Client: What surface of the target does the binder cover?

Consultant: Mostly a broad stretch of strands, with a few adjoining loops, on a porin family protein from a Saprospiraceae bacterium. Every structure and binding effect we discuss is computed, not measured.

Client: The target sequence is: MKRFFQLLVLLAFVSVSASAQGNLFVGGQLSFSSNDSENSFTVSPNLGYRINEHMVLVGAVGFTSGTTDKDLISETKTSGFGLGAELRYGWMSGDNVFWFLAPGVNFGSSKVTISDVDSKSTNFGIALRPGISYQMSDRWSVTSHFGSLAYDSVKPKDGDAVNTFGLNLDLDNIDFGLSFHF

The starting binder, a 92-residue minibinder, is: GVLVAEKVGNGILYLYEDGDKKKVYYTPNPPFSPLGNYPTPEVEVLDYKMEEDEDYIYLDADVEYKSGLSSKEADYLIIYDKKEKKIEVYKQ

Predicted starting complex, target first:
Amino acid sequence: MKRFFQLLVLLAFVSVSASAQGNLFVGGQLSFSSNDSENSFTVSPNLGYRINEHMVLVGAVGFTSGTTDKDLISETKTSGFGLGAELRYGWMSGDNVFWFLAPGVNFGSSKVTISDVDSKSTNFGIALRPGISYQMSDRWSVTSHFGSLAYDSVKPKDGDAVNTFGLNLDLDNIDFGLSFHF
Amino acid sequence: GVLVAEKVGNGILYLYEDGDKKKVYYTPNPPFSPLGNYPTPEVEVLDYKMEEDEDYIYLDADVEYKSGLSSKEADYLIIYDKKEKKIEVYKQ
Repeated sequence: MKRFFQLLVLLAFVSVSASAQGNLFVGGQLSFSSNDSENSFTVSPNLGYRINEHMVLVGAVGFTSGTTDKDLISETKTSGFGLGAELRYGWMSGDNVFWFLAPGVNFGSSKVTISDVDSKSTNFGIALRPGISYQMSDRWSVTSHFGSLAYDSVKPKDGDAVNTFGLNLDLDNIDFGLSFHF
Repeated sequence: GVLVAEKVGNGILYLYEDGDKKKVYYTPNPPFSPLGNYPTPEVEVLDYKMEEDEDYIYLDADVEYKSGLSSKEADYLIIYDKKEKKIEVYKQ
């Protein structure tokens, strides 16, 4: 927790230094995932840079925590952290709306625990995510991604990698983020 | 209570005892990305057979992993030594 806060403070310092160019923003994303087998909550601070009218580069770190197996038959806990970057390629619609497709990469580490047994893994992924940003004012915008086309490689600590490819358009793959523009 | 739990694939397979009944559960270890929600595999124990003798519990379990449009199945054989409290896991 203290390391995470220190990282946020450092990102703020970098953002102030770069903001003299007028293309920089800092923000965060919140995500919820809920189904019959898990509930999770994710927070992901990010830093973004508008390269031009069509392209925005975003980097993020993130943390997640949740509960797996809602029947409470055992204490089941999940946690994870990760890094990622995406390039939002898009177009303005009207004055305030930016529609985009965002290819991106991610790397993460996750753990699930039942009683004294841990399952640890690392993951790497490539995804294409459509999204929308709405500029509420000169300084504030909200961003949401809806869906993904993704390739993921998940490697358990003591096992073989499991690769998946999927398209997800349901409500479980919607996120929201708030950004401050310098 | 949880009688035996073991790392299987990308998650934990465990045997839970409630009174006279034993049931098998699987809890996946979901992957994580800070750039939004990627599909998390849904995992279901499709079928299992359990045999028990004085010294051992034998569990043969079929598990399905679903993520978005993809699905994989895997078969696991688990042998639990009740005296030594050791677990052996074999993937088909």

The first trial puts valine in place of the binder's strand residue Thr27, which touches target Thr76 and Ile114, and tyrosine in place of Lys72, which grazes target Val162 and Asn163. Is predicted binding better?

Consultant: No, it stays about the same, so the start remains the working design. Val27 keeps only Ile114, and Tyr72 rests on Val162. The loss and gain may cancel.

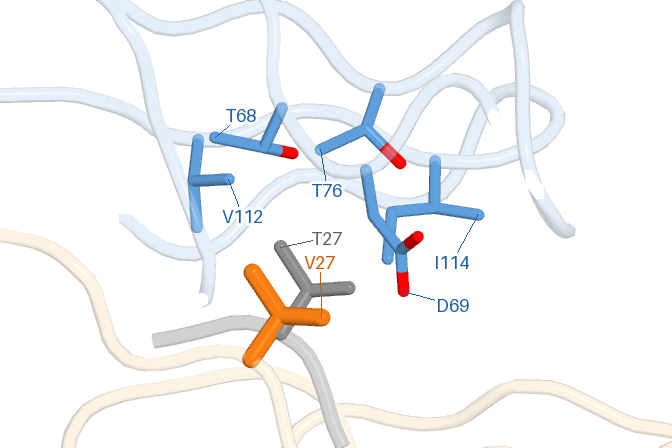
Valine in place of Thr27 near target Thr76 and Ile114, with the old side chain gray, the new one orange and target residues blue. Throughout, dashed lines are the polar contacts of just the one model drawn; some don't hold up in repeat predictions, and the text doesn't count them.

Client: Does the same valine, with glutamate in place of Lys72, strengthen or weaken the modelled complex?

Consultant: It does neither, and we keep the start. Val27 again loses Thr76, and Glu72 only brushes target Val162, suggesting that charge matters little there.

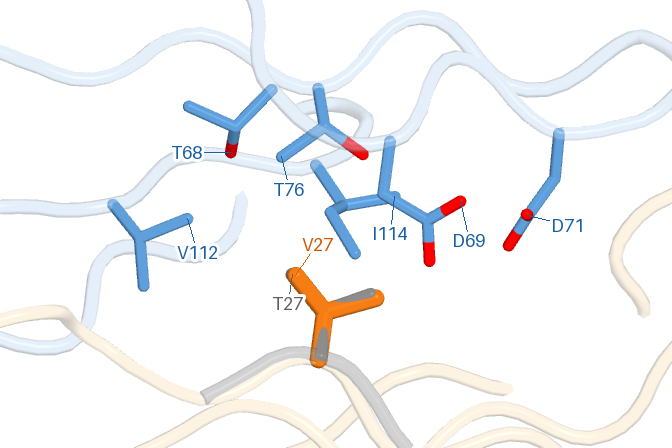
Valine in place of Thr27, near target Thr76, Val112 and Ile114.

Client: Next comes isoleucine in place of Val2, which skims target Ile114, with three loop changes: valine in place of Leu35, which lies on target Gly84 through Glu86; proline in place of Tyr38, which hydrogen-bonds to target Asn106; and lysine in place of Thr40, near target Glu38. Is the binder predicted to bind better?

Consultant: Yes, better, and this becomes the working design. Lys40 forms a salt bridge with Glu38, Pro38 meets target Asp152, and Val35 keeps Gly84 and Ala85, while Ile2 adds little. Charge pairing and a stiffer loop could both help, but neither is isolated.

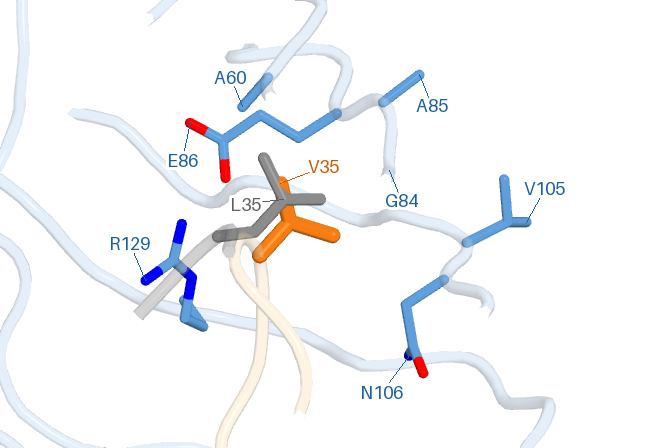
Valine in place of Leu35, near target Gly84, Ala85 and Arg129.

Client: Does predicted affinity go up or down with histidine in place of that bridging Lys40 and tyrosine in place of Glu42, which has no steady target contact?

Consultant: Neither direction, it seems, so the working design stands. His40 hydrogen-bonds to target Glu38, perhaps an adequate substitute for the salt bridge. Tyr42 finds no partner.

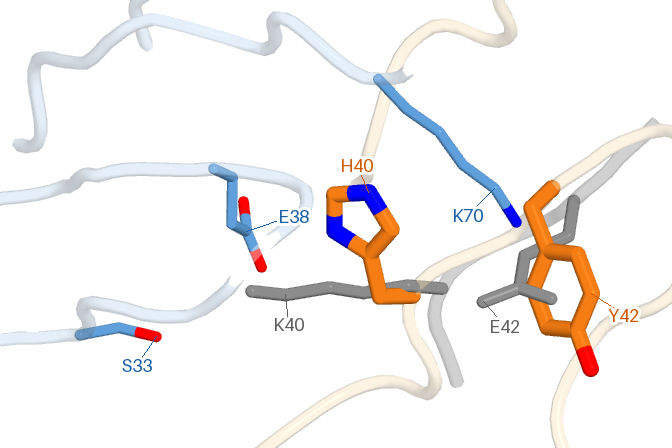
Histidine in place of Lys40 and tyrosine in place of Glu42, with target Ser33, Glu38 and Lys70.

Client: Take arginine in place of Lys7, which pairs with target Asp158; alanine in place of Tyr14, which covers target Ile73 and Ile114; glycine in place of Pro34, which lies on target Ala60, Val61, Gly82 and Leu83; and serine in place of Gly36, near target Arg129. Does modelled binding improve?

Consultant: No, it is far worse, and none is kept. Arg7 switches to target Asp118, and Ser36 only grazes Arg129. Ala14 and Gly34 give up the rings' nonpolar contacts, a plausible cause, and binder Gly11 and Asn29 lose hydrogen bonds to the target.

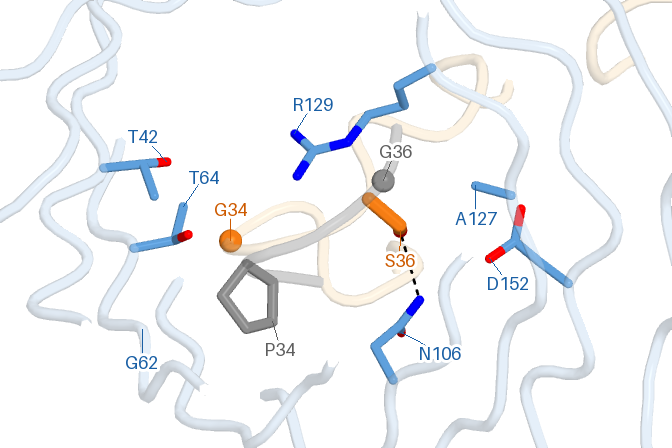
Glycine in place of Pro34 and serine in place of Gly36, near target Thr42, Thr64 and Arg129.

Client: Now try aspartate in place of Glu6, which brushes target Val117; phenylalanine in place of Thr27, against target Ile114; arginine in place of Asn37, whose backbone bonds to target Ser148 and Asn168; and glutamate in place of Lys40, the partner of target Glu38. Is the predicted complex stronger or weaker?

Consultant: Weaker, so we drop them. Asp6 changes little, Phe27 touches more of the target, and Arg37 trades Ser148 for a salt bridge with target Asp172. Glu40 puts a negative charge beside Glu38, and that repulsion may outweigh the gains.

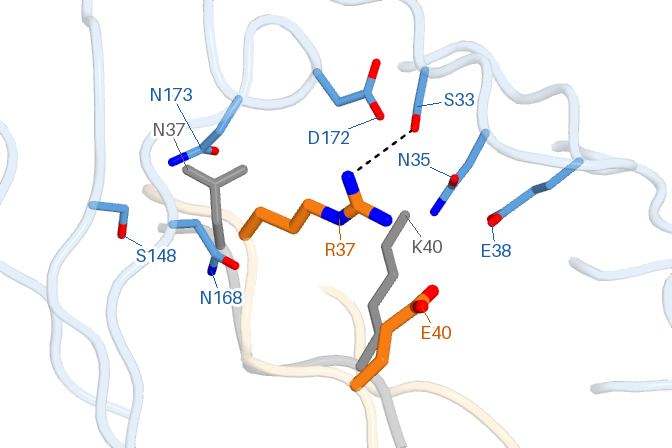
Arginine in place of Asn37 and glutamate in place of Lys40, near target Glu38, Ser148 and Asp172.

Client: Is modelled binding better with arginine in place of Lys7, the partner of target Asp158, and aspartate in place of Ile12, a strand residue nestled against target Val112, Ile114 and Val117?

Consultant: No, far worse, and both are discarded. The binder cannot be placed reliably, so its new contacts are unknown. A charge on that greasy patch is probably costly, though Arg7 may contribute.

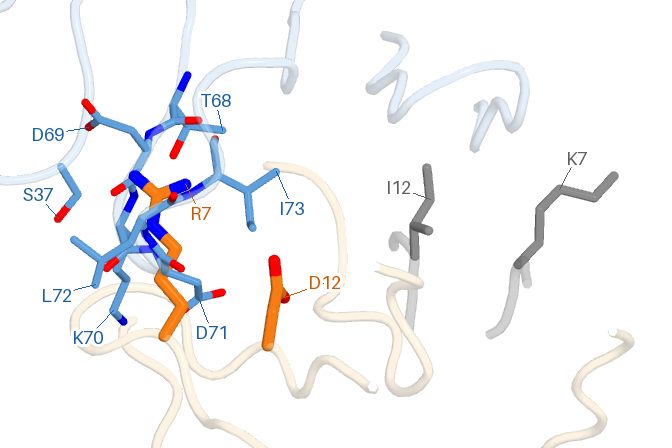
Arginine in place of Lys7 and aspartate in place of Ile12, laid onto the earlier design's pose, with target Ser37 and Thr68 through Ile73.

Client: What about that same arginine with histidine in place of Phe32, whose ring lies over target Gly62, Phe63, Gly80, Phe81 and Gly82? Does predicted affinity rise or fall?

Consultant: It falls sharply, again with no trustworthy placement, and the working design stands. Glycines leave a flat floor that likely suits a nonpolar ring better than a polar one. Arg7 still clouds the blame.

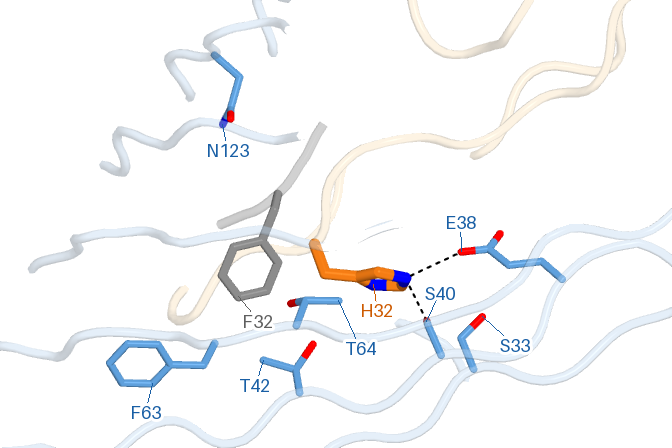
Histidine in place of Phe32, with target Thr42, Phe63, Thr64 and Asn123.

Client: Does predicted binding improve with valine in place of Thr27, currently against target Ile114, and valine in place of Met50, a strand residue without steady target contact?

Consultant: Yes, it goes up, and both are carried forward. Val27 now rests on target Thr76, while Val50 stays off the interface. Valine favors strands, which may steady the binder, but Val27 brought no gain in earlier pairings, and the contacts don't explain this result.

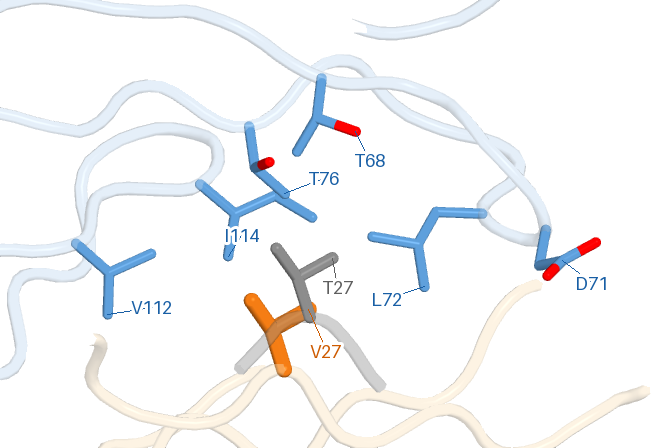
Valine in place of Thr27, with target Thr68, Thr76 and Ile114.

Client: Consider two loop changes: phenylalanine in place of Asn10, which touches target Pro156, and serine in place of Pro39, which lies along target Thr164 through Gly166. Do they strengthen or weaken the modelled complex?

Consultant: They weaken it and are left behind. Phe10 adds target Val162, but Ser39 swaps the proline's packing for a backbone hydrogen bond to Thr164. A looser loop may be the cost.

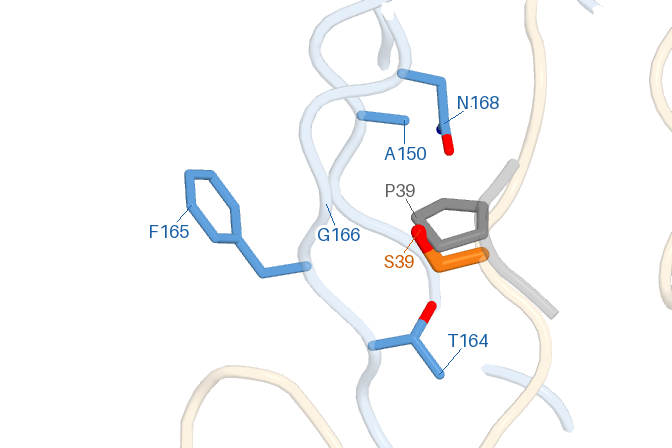
Serine in place of Pro39, beside target Thr164, Phe165 and Gly166.

Client: Is the binder expected to bind better with leucine in place of Ile2, against target Ile114, and histidine in place of loop residue Asn29, against target Val112?

Consultant: No, far worse, so neither stays. Leu2 slips off Ile114. His29 reaches target Ser119 through Ser121, but binder Pro30 loses target Thr78, so the bulkier ring may displace the loop.

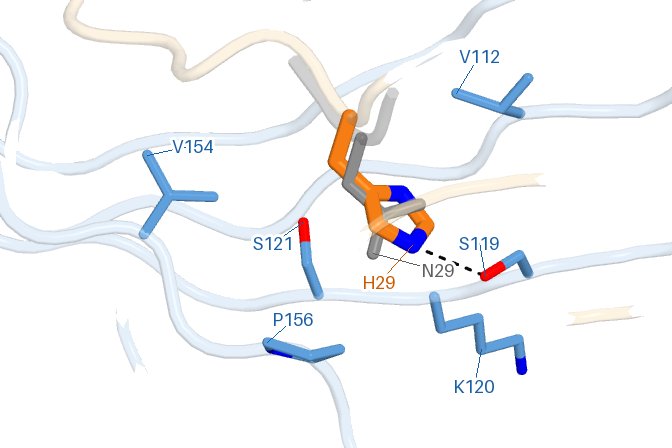
Histidine in place of Asn29, near target Val112 and Ser119 through Ser121.

Client: Which way does predicted affinity move with valine in place of Lys7, now against target Ser119, and glutamate in place of Phe32, on the glycine-rich floor?

Consultant: Far down, and we keep neither. Val7 still touches Ser119. Glu32 hydrogen-bonds to target Thr64 but loses Gly62, Phe63 and Gly82. As with histidine, a polar group seems a poor substitute for the phenyl ring, though position 7 changes here too.

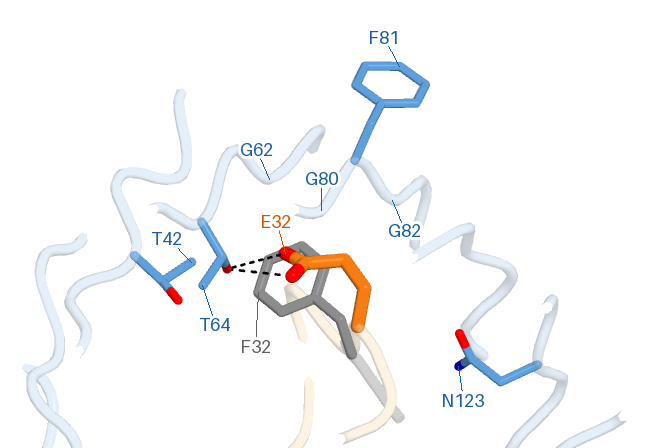
Glutamate in place of Phe32, with target Gly62, Thr64 and Gly80 through Gly82.

Client: Take valine in place of Ala5 and asparagine in place of Glu6, both by target Val117; glutamate in place of Gly9, near target Pro156; and asparagine in place of Ser33, against target Asn106. Does computed binding improve?

Consultant: No, it is worse, and the working design stands. Val5 and Asn6 keep similar contacts. Asn33 gains hydrogen bonds to target Asn123 and Asp152, but binder Pro34 leaves target Ala60 and Val61, and Glu9 approaches the like-charged target Asp160. Either could hurt.

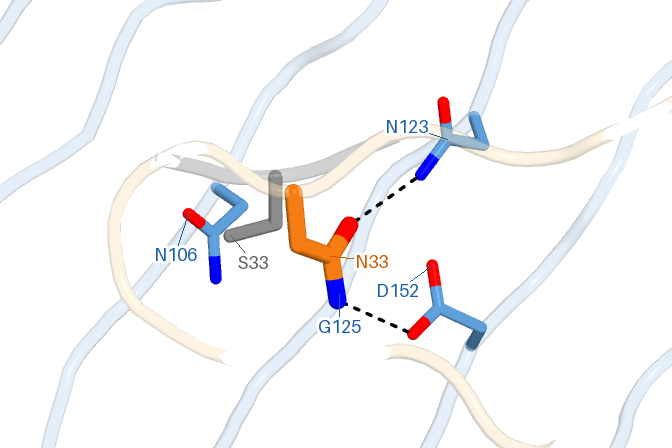
Asparagine in place of Ser33, near target Asn106, Asn123 and Asp152.

Client: Is the modelled complex stronger or weaker with lysine in place of Gly19, a loop residue without steady target contact, and tyrosine in place of Lys72, which skims target Asp160 and Ala161?

Consultant: Stronger, and this becomes the working design. Tyr72 lies on target Val162, a reasonable nonpolar match, while Lys19 stays off the interface. Tyr72 made that contact earlier without a net gain, so the credit is uncertain.

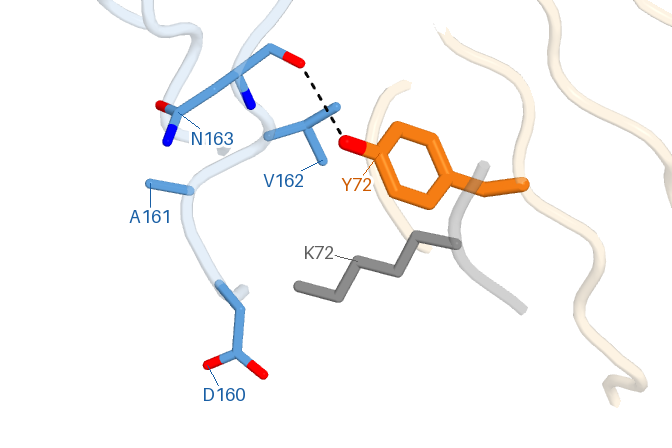
Tyrosine in place of Lys72, beside target Asp160 through Asn163.

Client: Is predicted binding better with lysine in place of Gly36, which grazes target Ala127, Arg129 and Ser148, and valine in place of that Tyr72?

Consultant: No, far worse, and both are dropped. Lys36 forms a salt bridge with target Asp152, but binder Pro38 loses that residue and Asn37 loses Ser148, which suggests crowding. Val72 no longer reaches Val162.

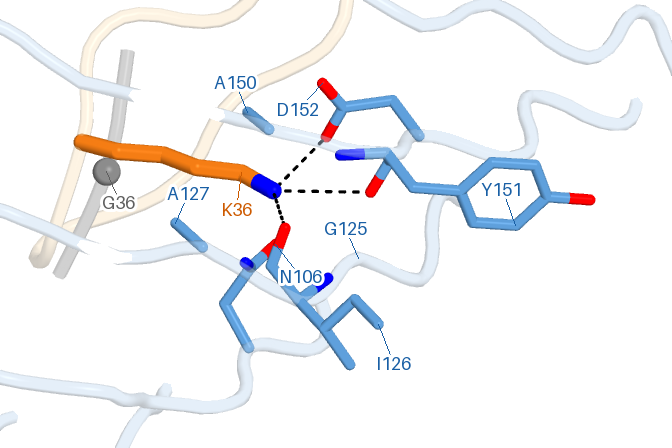
Lysine in place of Gly36, near target Ala127, Ala150 and Asp152.

Client: Which design comes out best overall?

Consultant: The working design, carrying Ile2, Lys19, Val27, Val35, Pro38, Lys40, Val50 and Tyr72. It is predicted to bind far better than the start, with a confidently modelled interface. Its sequence is: GILVAEKVGNGILYLYEDKDKKKVYYVPNPPFSPVGNPPKPEVEVLDYKVEEDEDYIYLDADVEYKSGLSSYEADYLIIYDKKEKKIEVYKQ

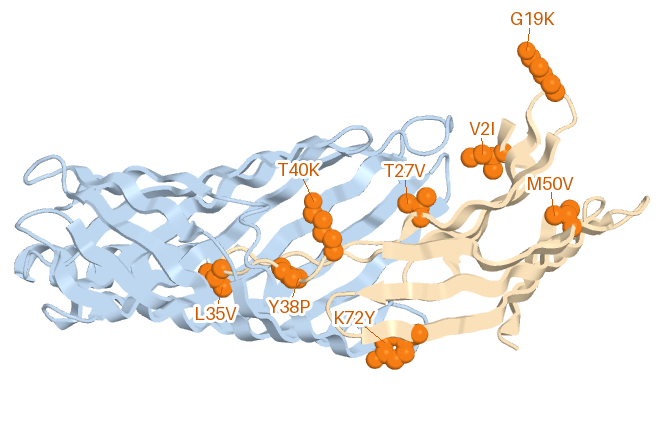
The final complex, with the target pale blue, the binder pale orange and side chains that differ from the start as orange spheres.

Client: So what does this target want from a binder?

Consultant: The predictions favor a snug loop across its strands: Phe32 on the glycine-rich floor, Pro34 beside it, compact Val35, room-saving Gly36, and prolines at 38 and 39. Binder Asn29 suits a small polar site, hydrogen-bonding to target Ser110 and Ser121. They also favor nonpolar cover from binder Ile12 and Tyr14 around target Ile114, Tyr72 on target Val162, and Lys7 near target Asp158. Position 40 accepts lysine or histidine, though its contact with target Glu38 is not evident in the final model.

Since every trial combines changes, these assignments are inferences. They argue against polar or charged groups at binder positions 12 and 32, acids facing target Glu38 or Asp160, and added bulk that wins a salt bridge or hydrogen bond while unseating the loop.